A binder for this site on the antibiotic biosynthesis monooxygenase of a Clostridiales bacterium had to solve two chemical problems at once. The surface, built from helices and a neighbouring strand, offered phenylalanine and isoleucine side chains to cover, but they lay among lysines, glutamates and aspartates, whose charges are costly to bury without a partner.

The target sequence was: MLVLNVYYKVKPGKREEFYEAVAQSGVAEASRQEAGNIKYDYFRATDDPDLLLLIEHWKDQEAFDFHIQQPHFKELGSIKEEYVTDTNIMKLEG

The binder began as this 114-residue nanobody: QVQLQESGGGLVQAGGSLRLSCAASGSIKRIKNMGWYRQAPGKQREFVAISFGDIQFEAGSVKGRFTISRDNAKNTVYLQMNSLEPEDTAVYYCNVFRGKRDYWGQGTQVTVSA

Computed backbone of the complex, before any changes:
Amino acid sequence: MLVLNVYYKVKPGKREEFYEAVAQSGVAEASRQEAGNIKYDYFRATDDPDLLLLIEHWKDQEAFDFHIQQPHFKELGSIKEEYVTDTNIMKLEG
Amino acid sequence: QVQLQESGGGLVQAGGSLRLSCAASGSIKRIKNMGWYRQAPGKQREFVAISFGDIQFEAGSVKGRFTISRDNAKNTVYLQMNSLEPEDTAVYYCNVFRGKRDYWGQGTQVTVSA
């Protein structure tokens, strides 16, 4: 199982606007419909108003390689360029 | 309205290295998503690597040997290919996703001799 904890540092004051853009894109729903997806959920940091966490679980590397080729993954990239100042990924293999 | 020009392909011996470049032009304010795909004779086009904002992913088949990078000032993405194998022989295509559309270059041939 491939686990990614993706920490998005968002432009000050823009976290809710970023999340709303992501929600309107449908990327989470489309990602969860992929055969290789186990989990795809967003979380707000309670003590940092500019931090949004995405937790992704994928069956294996092949499932993740398929995911990053999808239009919804690429659309997320366009959205994050507008709102996100830094991305940190903690990649774990379970 | 995005135009992509690949370069850096050629003939190389197994174990060697090549660096591919892809310059974007046209309506190209800040490159957001750029990637590399390849197509070997008789096979379907396959994913190689993608630059996704400030992070990069390489396909499992090339992980540890190929590295994608970019220069935002030049709107150019690179693919560093090390430890090349004959199985890496293919036409390599640059890809940009913008405005909900994929844009493709014409490709550059990479040939790895045994």

All structures and binding outcomes described here were computational estimates, and none was measured. Residues are numbered sequentially along each chain, without an antibody numbering scheme. Each candidate was made from the best design so far and compared with it.

## Candidate 1: G53A

Gly53, in the binder's CDR2 loop, only grazed target Lys80 and Glu81, and G53A gave it a methyl group. The candidate was inferior to the starting design by the score. It could not be placed reliably on the target, so no contacts explained the loss. This version of the loop may have needed glycine's flexibility or small size.

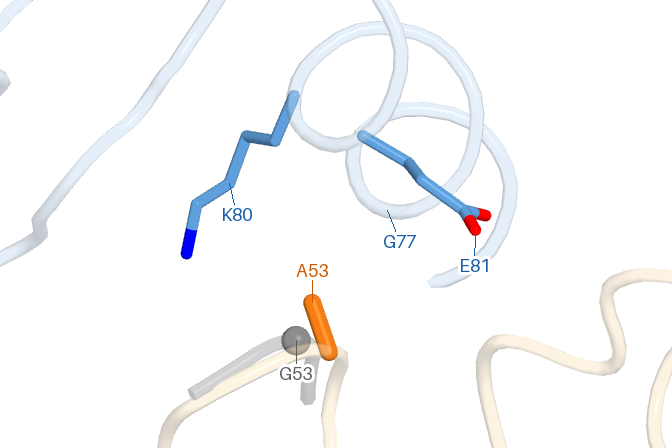
G53A is shown near target Gly77, Lys80 and Glu81, with the old side chain in gray, the new one in orange and target residues in blue. The close-ups each come from a single predicted structure, whose polar contacts are dashed; only those that persist from model to model count as bonds in the text.

## Candidate 2: G53Y and F57Y

G53Y put a large ring at the same glycine, while F57Y added a hydroxyl to CDR2's Phe57, which lay against target Phe64, Ile68, Phe73 and Ile89. The pair was predicted to be strongly deleterious, and no dependable complex emerged. Crowding at position 53 or a polar group in a nonpolar patch could each have been responsible.

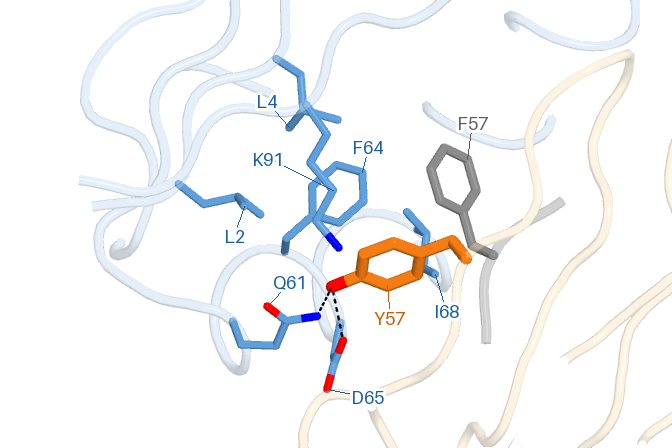
F57Y is shown with nearby target residues, including Phe64, Asp65 and Ile68.

## Candidate 3: N33D

Asn33 in CDR1 hydrogen-bonded to the backbone of target Lys74 and touched Gly77. N33D made the nanobody far less likely to bind, by the model, and left its placement uncertain. Aspartate has nearly the shape of asparagine, which suggested that the trouble lay in holding a negative charge against the target's backbone.

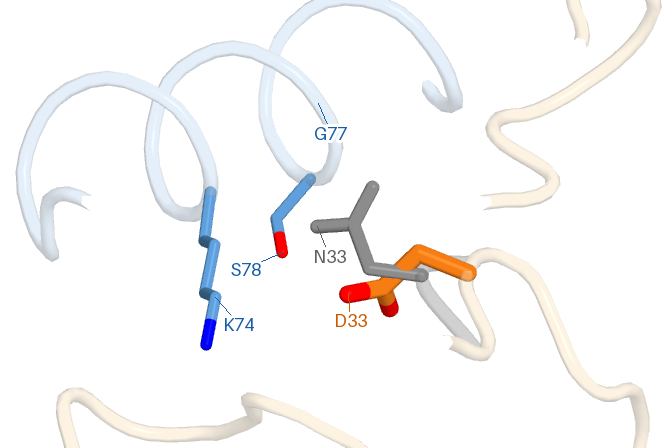
N33D is shown beside target Lys74, Gly77 and Ser78.

## Candidate 4: K100L

K100L replaced a CDR3 lysine that rested against target Glu75. By the score this candidate was inferior, and the starting design remained the best so far. The new contacts could not be assigned with confidence. Although the lysine had formed no salt bridge, its positive charge probably suited an acidic neighbour better than leucine did.

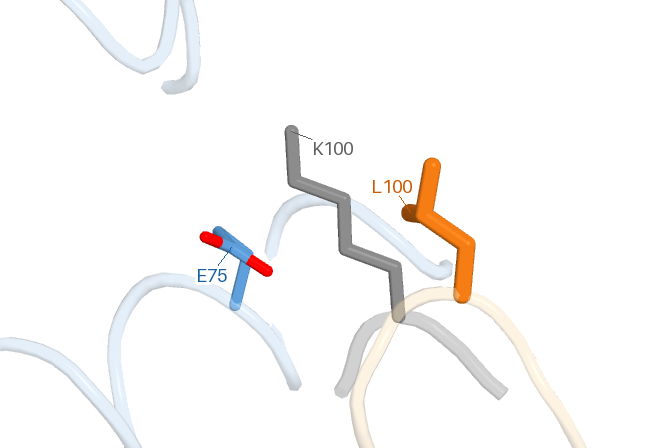
K100L, laid onto the earlier design's pose, is shown beside target Glu75.

## Candidate 5: F52S and I55T

Two CDR2 side chains became smaller and more polar. Binder Phe52 had contacted target Phe73, Leu76, Gly77 and Lys80, and binder Ile55 had leaned on Thr87 and Ile89 in the target's strand. Together, F52S and I55T were predicted to be strongly beneficial, and both were carried forward.

Ser52 touched only target Phe73, Thr55 kept both strand partners, and binder Ile50 gained contact with target Ile68. Removing bulk may have let the loop settle more comfortably, though neither mutation could be credited alone. A side chain with many neighbours is not necessarily one that fits well.

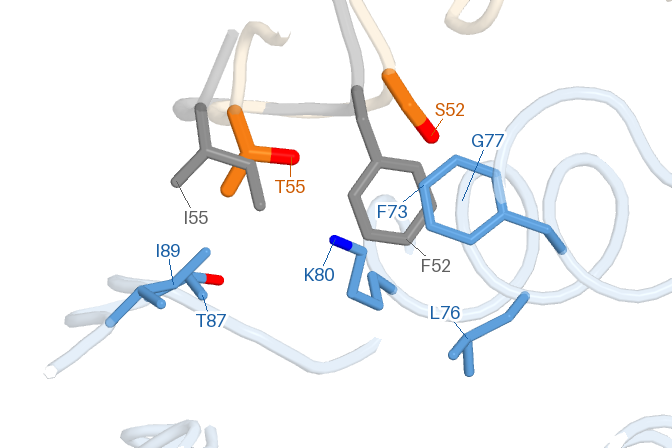
F52S and I55T are shown with target Phe73, Leu76, Gly77, Lys80, Thr87 and Ile89.

## Candidate 6: D102E

Asp102 in CDR3 formed a salt bridge with target Lys74, and D102E lengthened it by one methylene group. The result was far inferior by the score to candidate 5, with no trustworthy binding geometry. Since the charge was unchanged, the salt bridge may have depended on aspartate's shorter reach and more limited motion.

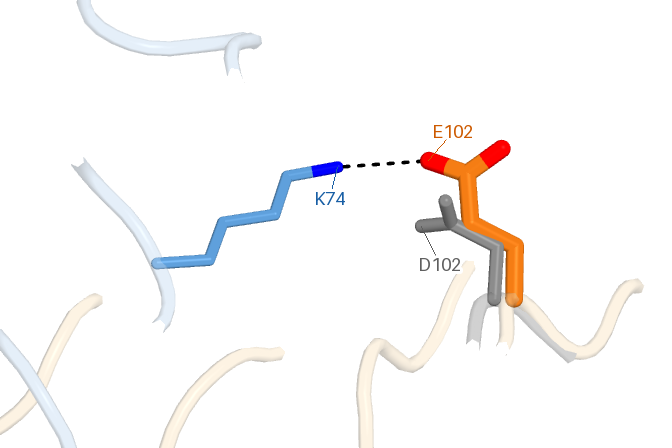
D102E is shown next to target Lys74.

## Candidate 7: N33D

N33D was now made in the design carrying Ser52 and Thr55, where binder Asn33 both lay against target Lys74 and hydrogen-bonded to its backbone. The mutation was again predicted to be strongly deleterious, and the complex was poorly defined. The changes in CDR2 had apparently made a carboxylate no more welcome here.

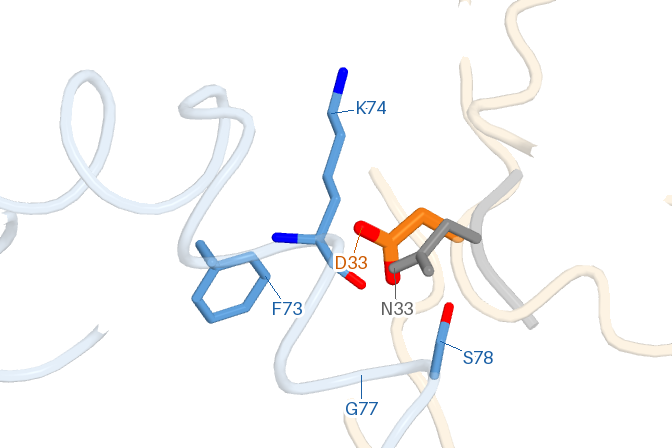
N33D, laid onto the earlier design's pose, is shown with target Phe73, Lys74, Gly77 and Ser78.

## Candidate 8: F97W

Phe97 in CDR3 sat against target Pro71 and Lys74, and F97W enlarged its ring system. By the model, this candidate was much less likely to bind.

Trp97 still touched Lys74 and hydrogen-bonded to its backbone, but lost Pro71. The backbones of binder Phe47 and Gly99 gained hydrogen bonds to target Gln69 and Ser78, respectively, while binder Asn33 and Ile50 lost their hold on Lys74. The larger ring seemed to have disturbed an arrangement worth more than the added hydrogen bonds.

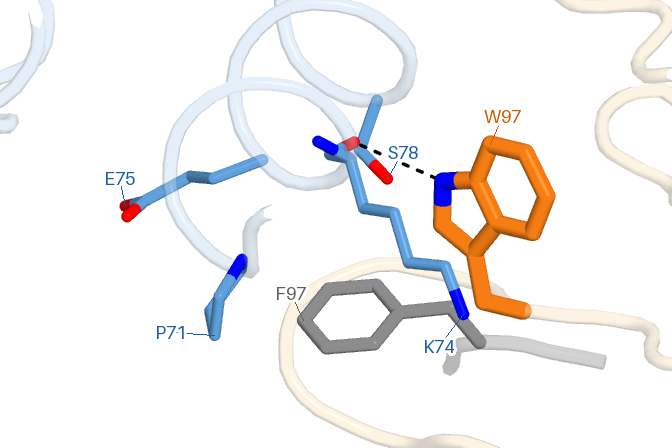
F97W is shown among target Pro71, Lys74, Glu75 and Ser78.

## Candidate 9: I50L and F57M

I50L moved the branch point of a CDR2 side chain touching target Ile68 and Lys74. F57M put a flexible chain in place of the ring that met target Phe64, Ile68, Phe73 and Ile89. The combination was far inferior by the score and gave no reliable pose. Both positions stayed hydrophobic, so shape probably mattered at one or both.

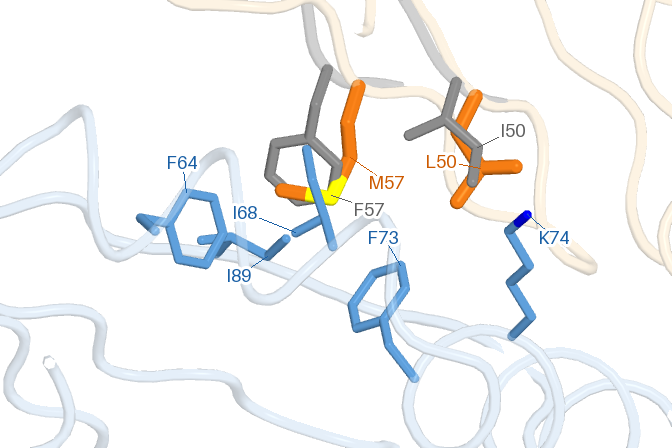
I50L and F57M are shown with target Phe64, Ile68, Phe73, Lys74 and Ile89.

## Candidate 10: N33P and F57L

N33P removed the binder amide that bonded to the backbone of target Lys74, and F57L put leucine on the hydrophobic patch that Phe57 had covered. The pair was predicted to be roughly neutral, and candidate 5 remained the best design so far.

Pro33 touched Lys74 without the hydrogen bond, and Leu57 reached only target Phe64 and Ile68. Elsewhere, binder Ile31 took over from Lys32 against target Glu81, and binder Ile50 reached target Phe73. Binder Thr55 gave up contact with target Thr87 but hydrogen-bonded to Lys80. These gains may have offset the losses, so neither Asn33 nor Phe57 appeared indispensable in this combination.

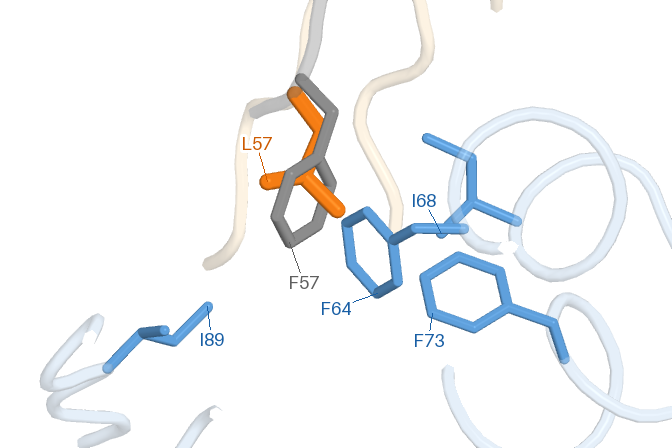
F57L is shown with target Phe64, Ile68, Phe73 and Ile89.

## Candidate 11: D54E

Asp54 in CDR2 lay against target Thr87 and hydrogen-bonded to both its backbone and its side chain, despite the like charge of target Asp86 nearby. D54E was predicted to be deleterious. Glu54 still touched Thr87 but made neither hydrogen bond, presumably because the longer chain carried its carboxylate out of position.

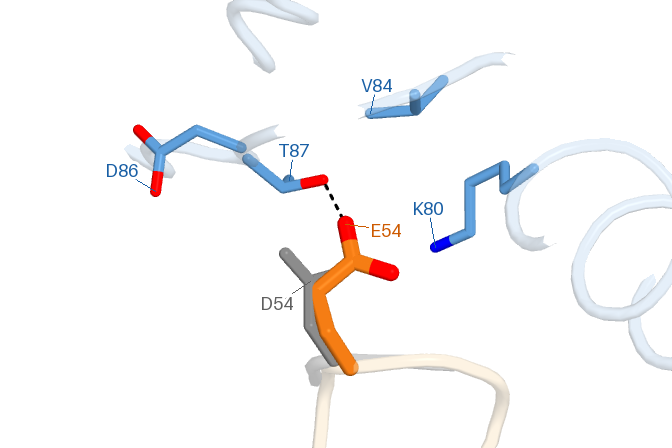
D54E is shown near target Lys80, Val84, Asp86 and Thr87.

## Candidate 12: S52K

Binder Ser52 contacted target Phe73, and S52K exchanged it for a long, positively charged side chain. By the model, binding became far less likely, and no convincing complex was found. Lysine may have crowded this part of the interface while also bringing its charge close to target Lys80.

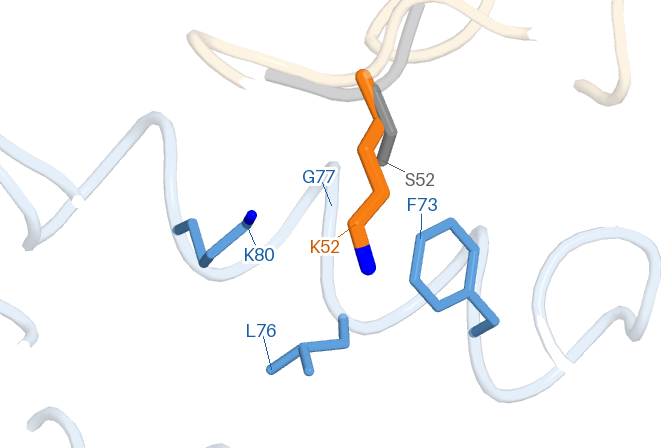
S52K, laid onto the earlier design's pose, is shown with target Phe73, Leu76, Gly77 and Lys80.

## Candidate 13: F97L

F97L substituted a smaller aliphatic group for the CDR3 ring resting on target Pro71 and Lys74. This candidate was far inferior by the score, and its contacts were uncertain. With tryptophan also disfavoured, the position seemed to need both the size and the flat face of phenylalanine.

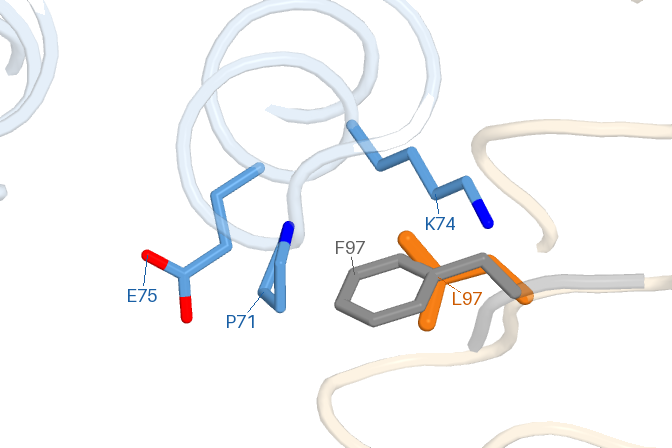
F97L, laid onto the earlier design's pose, is shown with target Pro71, Lys74 and Glu75.

## Candidate 14: D54T and F57V

D54T removed the binder carboxylate that hydrogen-bonded to target Thr87, and F57V shortened the side chain covering target Phe64, Ile68, Phe73 and Ile89. The two were predicted to be strongly deleterious, and the nanobody had no well-defined position. A polar anchor and a hydrophobic one may both have weakened, but their effects could not be separated.

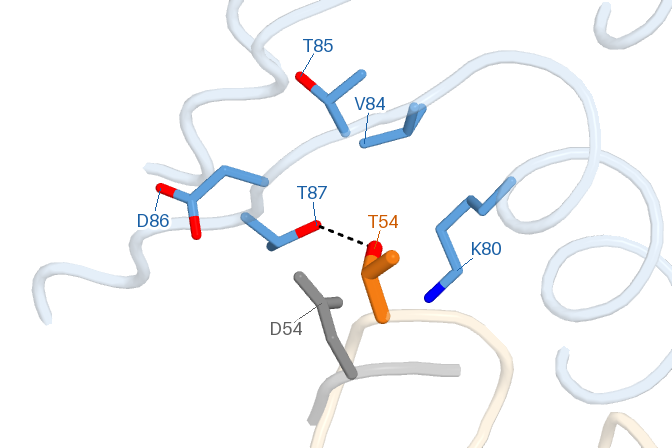
D54T is shown beside target Lys80, Val84, Thr85, Asp86 and Thr87.

## Candidate 15: G53A

With Ser52 and Thr55 in place, binder Gly53 made only glancing contact with target Gly77. In this setting G53A was superior by the score, and it joined the best design so far.

Ala53 fitted against target Gly77, Lys80 and Glu81, apparently filling a small gap along the helix. The same mutation had been predicted to be deleterious in the starting design, so the earlier CDR2 mutations had probably changed how the loop could accommodate a methyl group. A rejected mutation can deserve another test once its neighbours have changed.

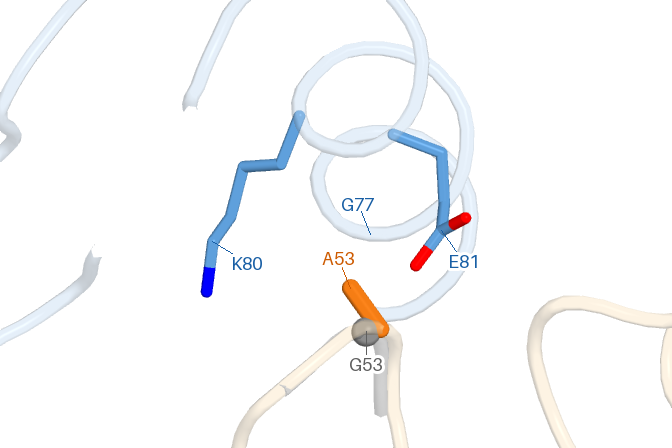
G53A is shown with target Gly77, Lys80 and Glu81.

## Candidate 16: A53D

A53D added a carboxylate to the binder alanine lying against target Gly77, Lys80 and Glu81. By the model, the result was far less likely to bind than candidate 15. Asp53 touched Gly77 and Glu81 but lost Lys80, while binder Thr55 picked up contact with target Ile89. Placing one acid against another, with no salt bridge to Lys80, was the likely cost.

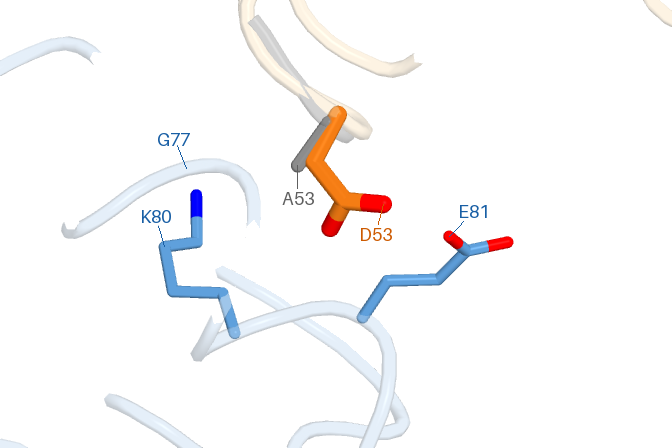
A53D is shown beside target Gly77, Lys80 and Glu81.

## Candidate 17: K32A

Lys32 in CDR1 rested on target Ser78 and Glu81, and K32A trimmed its side chain to a methyl group. The mutation was predicted to be beneficial and was kept.

Ala32 retained both partners. Relative to candidate 15, binder Asp54 gained packing against target Thr87, as did binder Thr55 against target Ile89. The lysine had made no salt bridge to Glu81, so shortening it may have cost little and allowed closer seating.

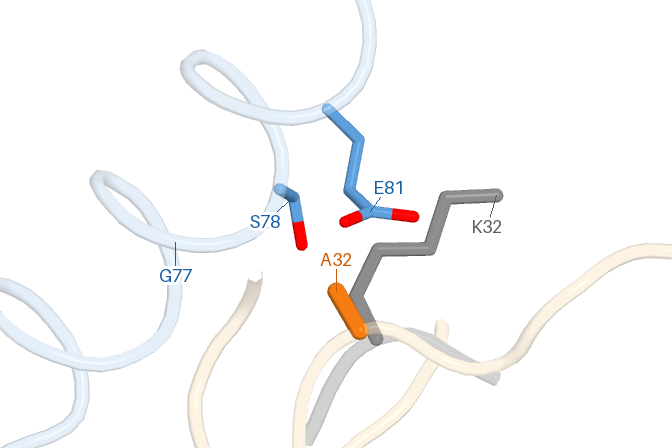
K32A is shown near target Gly77, Ser78 and Glu81.

## What the predictions favoured

Candidate 17 was the best design overall, carrying K32A, F52S, G53A and I55T. It was far superior to the starting design by the score, and its interface was predicted with confidence.

Its sequence was: QVQLQESGGGLVQAGGSLRLSCAASGSIKRIANMGWYRQAPGKQREFVAISSADTQFEAGSVKGRFTISRDNAKNTVYLQMNSLEPEDTAVYYCNVFRGKRDYWGQGTQVTVSA

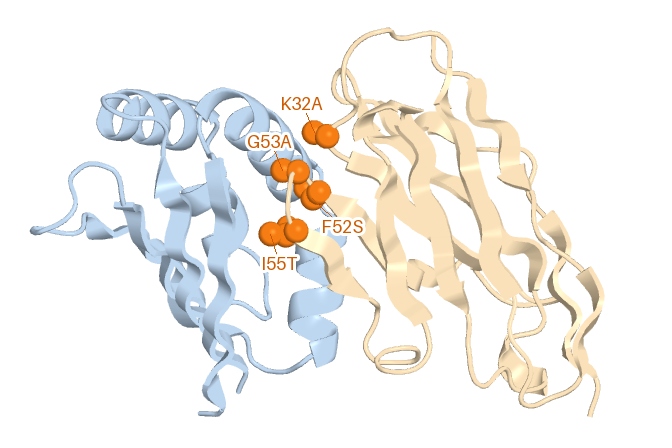
The whole final complex is shown with the target in pale blue, the binder in pale orange and the side chains that differ from the start as orange spheres.

The predictions favoured a binder that covered the target's Phe64, Ile68, Phe73 and Ile89 with well-fitted hydrophobic groups, chiefly Phe57, supported by Ile50 and framework Phe47. Target Lys74 was best served by a neutral residue at binder position 33, phenylalanine at 97 and a salt bridge from aspartate at 102. Another short acid, binder Asp54, hydrogen-bonded to target Thr87 and formed a salt bridge with Lys80.

Along the target helix from Phe73 to Glu81, the model preferred small, uncharged binder side chains: alanine at 32, serine at 52 (tested together with threonine at 55, against the strand) and, once that pair was present, alanine at 53. The changes it argued against were acids at binder positions 33 and 53, lysine at 52, longer acids at 54 and 102, tryptophan or leucine at 97, and leucine in place of Lys100.